Mutating a minibinder against a Coccomyxa helical protein

A tyrosine supplies the only aromatic ring at this binding site, a mostly helical surface where aliphatic side chains lie among arginines and small polar residues. The target is the bifunctional inhibitor/plant lipid transfer protein/seed storage helical domain-containing protein from Coccomyxa.

Target sequence: MKCTIPIAFPVLLLCWATSSSAAATSGYGSSSGNGGGSGSQCQSGCCNLGRTVFEGACESFASYFKNDADAALSESDADFQARVADAPVPSSRCCIDARAYTQYSCACNSDLMNAAASRGVSNNAVRVVGRATRFSICTSSSNGGAIQGGC

The starting minibinder, 71 residues long: SLSEEERELIEELVEEVMEEARRELDDEEDIEFFRNELEILKSEDLSYEEFKELAEDLRELLKFFAEEKRR

This is the structural model for those sequences.
Amino acid sequence: MKCTIPIAFPVLLLCWATSSSAAATSGYGSSSGNGGGSGSQCQSGCCNLGRTVFEGACESFASYFKNDADAALSESDADFQARVADAPVPSSRCCIDARAYTQYSCACNSDLMNAAASRGVSNNAVRVVGRATRFSICTSSSNGGAIQGGC
Amino acid sequence: SLSEEERELIEELVEEVMEEARRELDDEEDIEFFRNELEILKSEDLSYEEFKELAEDLRELLKFFAEEKRR
């Protein structure tokens, strides 16, 4: 939050609006000008997309699968469909990000997996969100196999 | 419901995003991805303000796709 000059109330509203956008532009493993990454730097757009999925509009959807990712990845399609049906419903903004994540095969992108692991997002969490997107309303049953991209 | 003026502004914004996509991206699958996303947004019952916000999110994604291409 950056409200250094509260001369008038409109300035406070502007400060509130601008503080969110800075956090949304960084990807996992990015060097934000100070060279921070310790061998987990990422040159893939999947690191940007992954962070918007796990920390942006899809955070509630993605979080539903993170703690049980191993089981969720290995269960049958029917059981997984039921699991996804119980998850928070993705918003339109989440679906935009999740479809991009799947389109670019980010669920099997090793650069993302390496960069996200240092931030507490496991490899299986990265994989399971790709599976979850394919079973969600973001890729309706008529579009269920239509998303391009692997994994 | 959308006014006729708002519908025209939406189509103008759609064409603006698509022109940017064609200019910045080389991969036809990526360009088609953005066309499909805009069609999905047009099919939803969105106000003009909601459409504009989501279209701006698509333009931010486009920047990420364009940066990935340059690698």

The binder meets the target mainly through its second and third helices. Each variant is made from the working design, meaning the best so far, and compared with it. All structures and binding effects here are computed rather than measured, and may be mistaken.

1. Q: Binder E68, in the loop after helix 3, rests against target S44 and hydrogen-bonds to the backbone of G45. Would E68→D improve predicted binding?
A: Yes, an improvement. D68 keeps both interactions and also lies against G45. Aspartate offers the same charge on a shorter arm, which may let the loop settle closer. E68→D enters the working design.

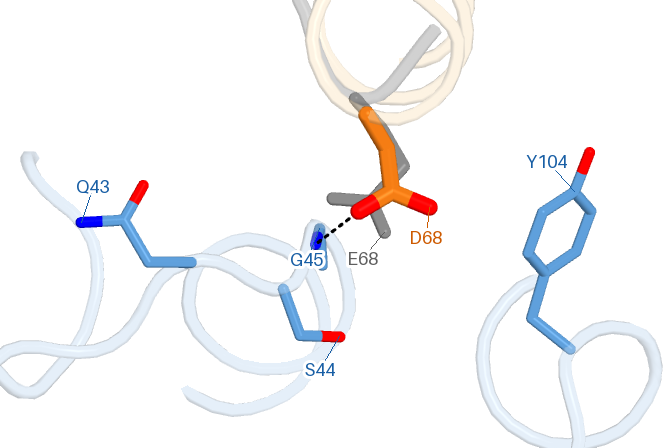
E68→D, with the old side chain in gray, the new one in orange, and target Q43, S44, G45 and Y104 in blue. These views use one predicted model apiece and draw its polar contacts as dashes; the text follows the consensus of the predictions, so the two can differ.

2. Q: Binder F65, on helix 3, nestles among target L49, A100 and Y104. Is the F65→L variant expected to hold on as well as before?
A: No, it is predicted to hold less well. L65 reaches only Y104, and binder L61 loses target I96. Leucine is hydrophobic too, but probably too small to span this patch. F65 stays.

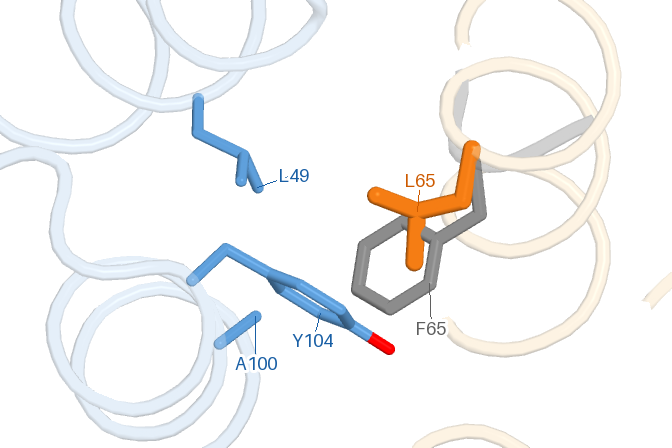
F65→L beside target L49, A100 and Y104.

3. Q: Next door on helix 3, binder F64 leans on target N48. Does F64→L compromise recognition in the model?
A: No, predicted recognition is essentially unaffected. L64 still meets N48, although binder D68 slips away from target S44. Covering this asparagine apparently takes no more than a medium-sized nonpolar side chain. With nothing gained, the mutation is set aside.

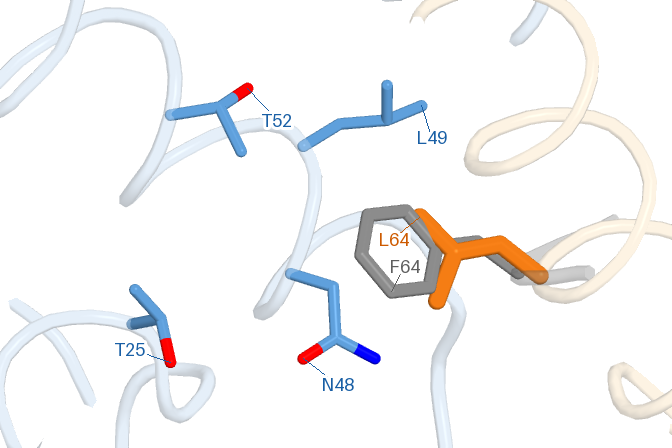
F64→L near target N48, L49 and T52.

4. Q: Return to binder F65 and its target partners L49, A100 and Y104. Is predicted binding better after F65→M, or not?
A: It is far worse. The variant has no reliable placement on the target, so there are no new contacts to read. A flexible methionine may be a poor substitute for a flat, rigid ring, and the working design keeps F65.

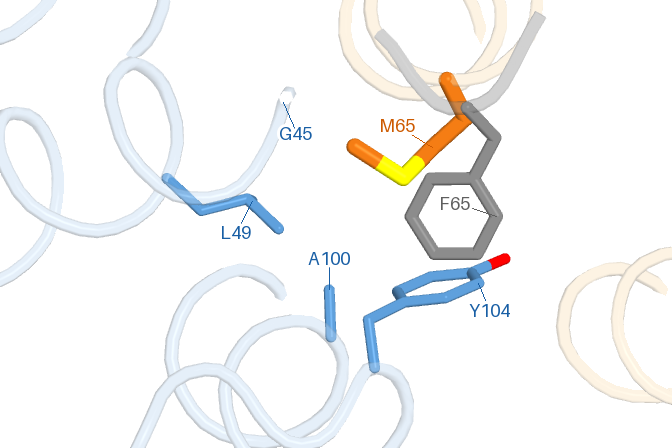
F65→M with target G45, L49, A100 and Y104.

5. Q: Binder E29, on helix 2, only grazes target Q103 and Q148. How would binding shift with E29→H?
A: It is predicted to weaken. H29 brushes Q103 alone, while binder L61 loses target I96 and binder F65 loses target A100. Removing a negative charge might matter, but such faint local contacts do not explain the result. E29 remains.

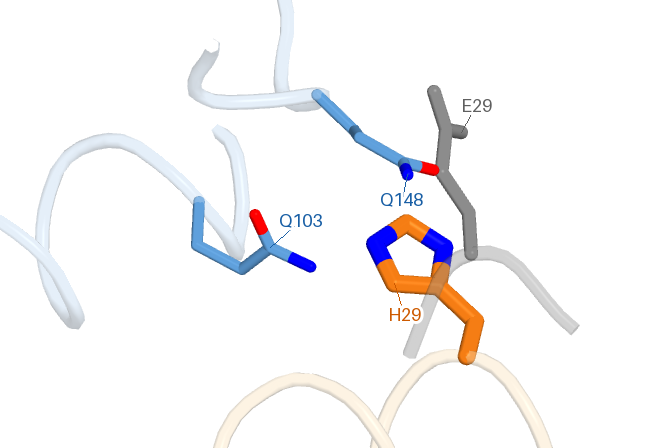
E29→H alongside target Q103 and Q148.

6. Q: Binder L61, on helix 3, touches target I96 and A100. Would swapping the working design for the L61→Y variant improve computed binding?
A: No, it is a lateral change. Y61 contacts target L49, D97 and A100 and hydrogen-bonds to D97. Binder F64 gains contact with target G45 and a backbone hydrogen bond to Y104, and binder D68 bonds to target S44. However, binder I40 and F65 lose target R99 and A100, respectively. The gains and losses plausibly cancel, and L61 is kept.

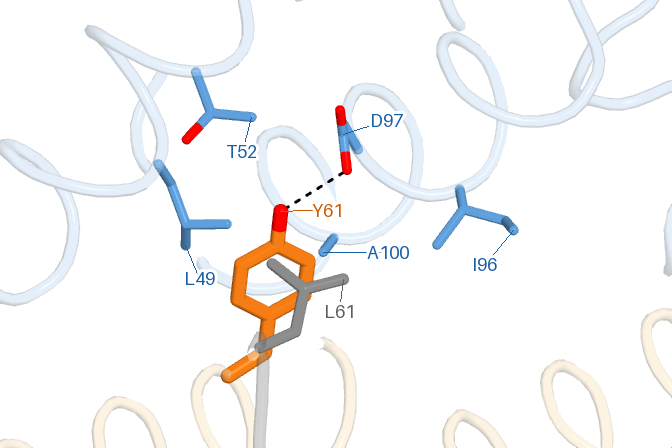
L61→Y among target L49, I96, D97 and A100.

7. Q: F65→Y adds a hydroxyl to the binder ring that sits against target L49, A100 and Y104. Does this variant still hold on as well in the model?
A: No, its predicted hold is much weaker. Y65 retains L49 and Y104 but not A100, and binder L61 comes off target I96. The hydroxyl may crowd the patch or be buried without a partner. The mutation is dropped.

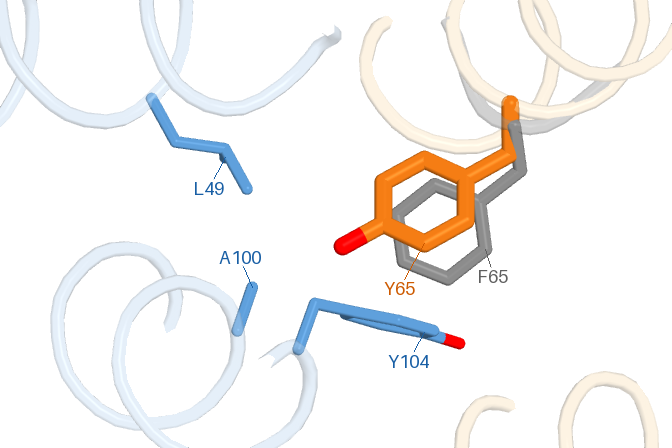
F65→Y with target L49, A100 and Y104, the old binder laid onto the new pose.

8. Q: Earlier in helix 3, binder L54 lies against target S92, R93 and I96. Does L54→M compromise predicted recognition?
A: Yes, severely. No dependable bound arrangement emerges, so contacts cannot tell us why. Both residues are nonpolar, which suggests that leucine's compact, branched shape matters here. L54 stays.

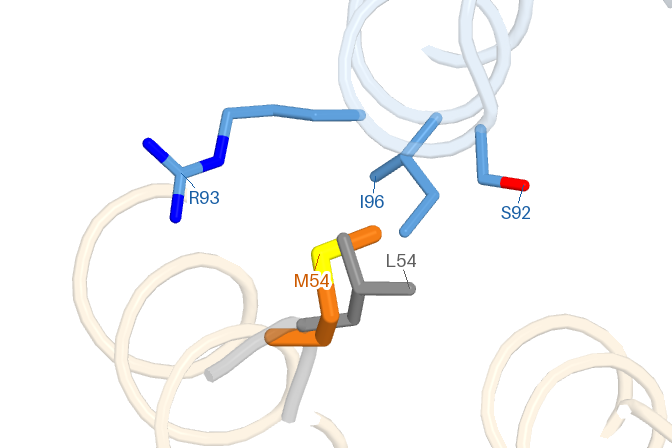
L54→M next to target S92, R93 and I96.

9. Q: Binder F33, on helix 2, covers target R99, A100 and Q103. Is modelled binding better after F33→Y, or not?
A: Not better; about the same. Y33 keeps those partners and hydrogen-bonds to the backbone of A100, while binder F65 loses its contact with that alanine. The new bond may only repay the cost of taking a hydroxyl out of water. F33 is retained.

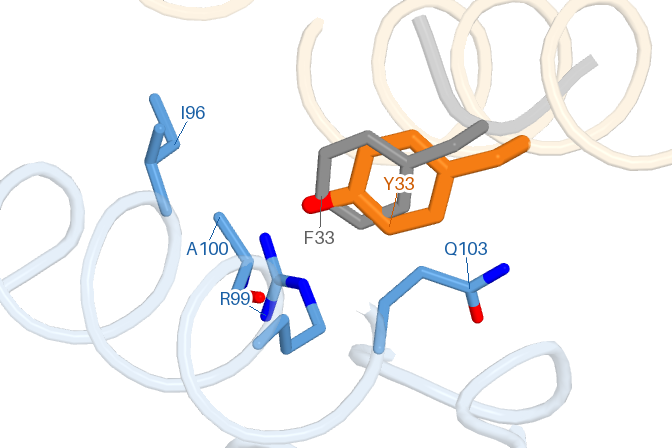
F33→Y against target I96, R99, A100 and Q103.

10. Q: Binder L41, also on helix 2, presses on target I96. How would binding shift if the binder took on L41→Q?
A: It is expected to weaken greatly. Q41 still touches I96, but binder L58 and L61 both lose it, and binder L54 loses target R93. A polar amide probably unsettles the cluster of leucines around the target's isoleucine. L41 stays.

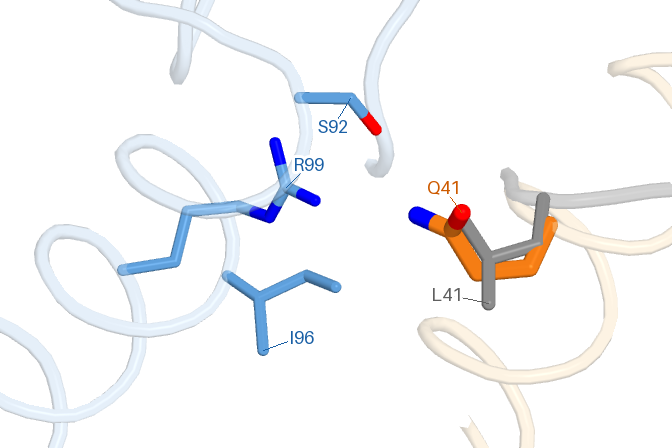
L41→Q near target S92, I96 and R99.

11. Q: L41→A trims the same binder leucine, a partner of target I96, to a methyl group. Would this variant improve on the working design?
A: No, it is a large predicted setback. A41 makes no lasting contact with the target, and binder L58 and L61 again part from I96. Taken with glutamine, this suggests that the position needs both bulk and nonpolar character. Leucine is kept.

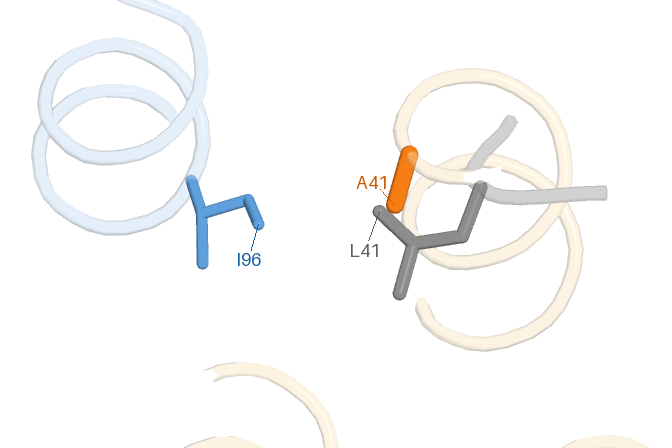
L41→A facing target I96.

12. Q: Consider binder F64 again, resting on target N48. Is the F64→H variant predicted to hold on as well as before?
A: No, less well. H64 stays against N48 and adds a backbone hydrogen bond to it, while binder L61 loses target I96. Since leucine is tolerated here, histidine's polarity is a likelier cause than its size. The variant is set aside.

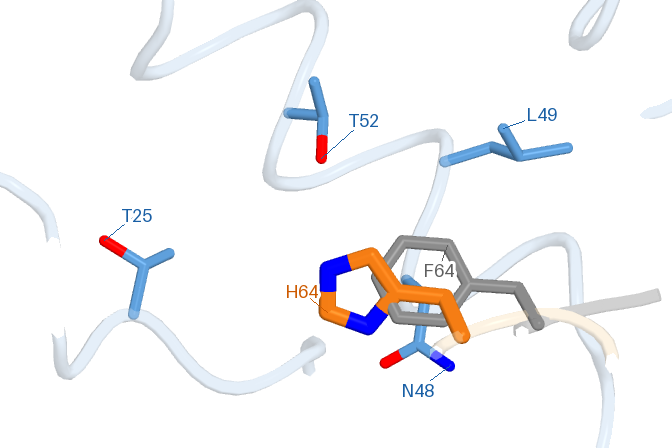
F64→H beside target N48, L49 and T52.

13. Q: F64→M puts a flexible, sulfur-containing chain where the binder's ring meets target N48. Does it compromise recognition?
A: No, computed recognition is about unchanged. M64 touches target G45 and L49 as well as N48. The wider reach may be offset by the cost of ordering a mobile side chain. The working design stays as it is.

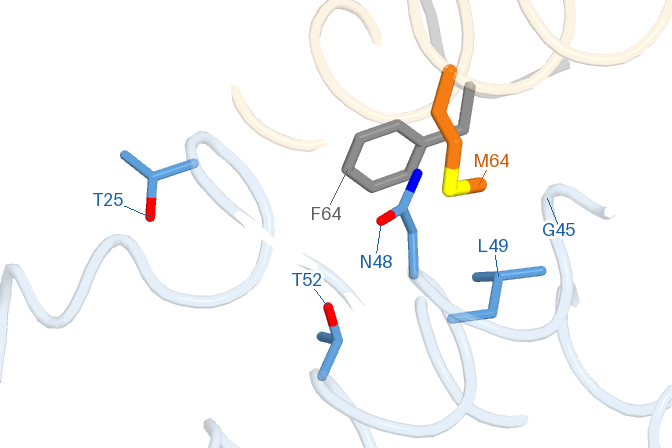
F64→M with target G45, N48, L49 and T52.

14. Q: F64→W enlarges the binder ring that lies on target N48. Is predicted binding better afterward, or not?
A: Better, yes, and by a wide margin. W64 covers target N48 and L49, and binder F65 gains target G45 and C46. Binder I40, L61 and F65 give up target R99, I96 and A100, respectively, so those contacts appear dispensable here. Methionine also reaches L49 without benefit, which points to tryptophan's broad, rigid face, perhaps helped by the reseating of F65. The working design now carries F64→W + E68→D.

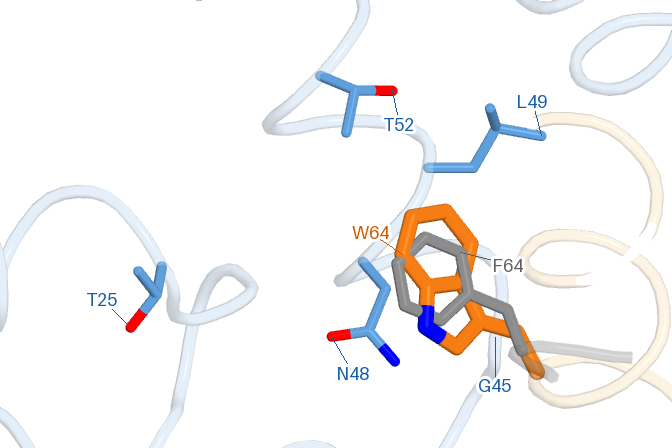
F64→W with target G45, N48, L49 and T52.

15. Q: In this working design, binder L54 touches target R93 and I96. How would binding shift with L54→K?
A: It is predicted to weaken. K54 keeps I96 and hydrogen-bonds to target S92, but leaves R93. Binder E44 loses its own bond to S92, and binder L58 and D30 come away from target I96 and Y104, respectively. Binder F65 gains target A100, Q103 and a backbone hydrogen bond to Y104, apparently too little to compensate. Like methionine, lysine lacks leucine's branched shape, and its charge may be unwelcome beside R93. L54 remains.

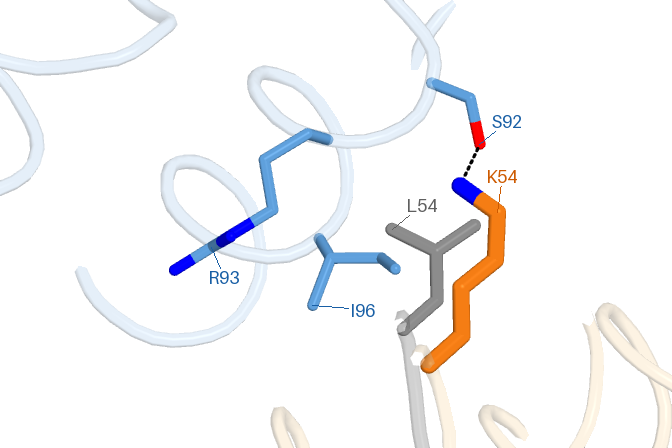
L54→K alongside target S92, R93 and I96.

16. Q: Binder F33 now spreads across target R99, A100, Q103 and Y104. Would moving to the F33→L variant improve expected binding?
A: No, it is a major setback. The binder cannot be placed on the target with any certainty, leaving its new contacts unknown. Tyrosine's tolerance in the earlier design suggests that this position needs a wide aromatic surface. F33 stays.

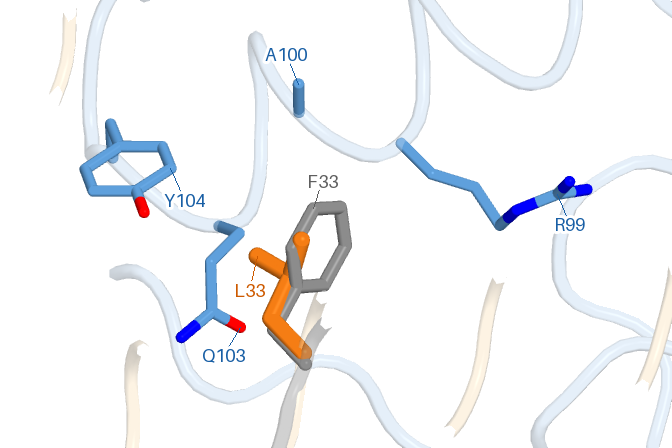
F33→L with target R99, A100, Q103 and Y104, the variant laid onto the earlier design's pose.

The best design overall is F64→W + E68→D. It is predicted to bind far better than the starting design, and its interface is modelled with confidence.

Final sequence: SLSEEERELIEELVEEVMEEARRELDDEEDIEFFRNELEILKSEDLSYEEFKELAEDLRELLKWFAEDKRR

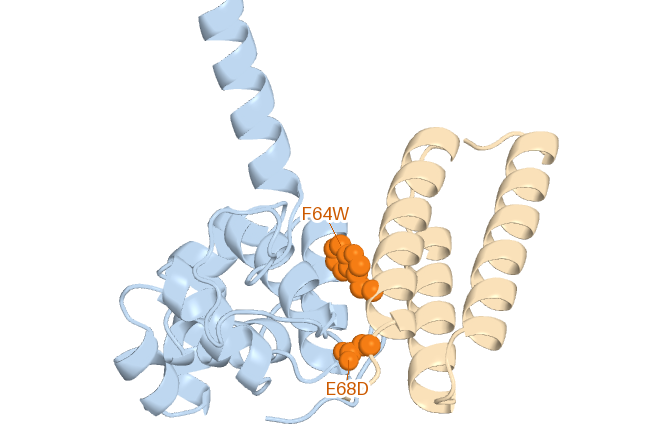
The final complex, with the target in pale blue, the binder in pale orange, and the side chains from F64→W + E68→D as orange spheres.

What, then, does this target want from a binder? The predictions favor leucines gathered around target I96, at binder positions 41, 54 and 58, though 58 is untested. They favor an aromatic ring at binder 33, across target R99, A100, Q103 and Y104, and phenylalanine at binder 65, against target L49 and Y104. Binder 64 accepts several nonpolar side chains but does best with tryptophan over target N48 and L49, while binder 61 takes leucine or tyrosine.

At the rim, the models prefer a short aspartate at binder 68, beside target S44 and G45, and glutamate over histidine at binder 29. Salt bridges from binder E37 and D57 to target R99 and R93 appear in both the starting and final designs, but no variant tests their worth.

The predictions argue against shrinking binder 33, 41 or 65, adding polarity at 41, 54, 64 or 65, and putting flexible methionine at 54 or 65. An extra hydrogen bond is no guarantee of progress: on this surface, the modelled fit of nonpolar side chains seems to count for more.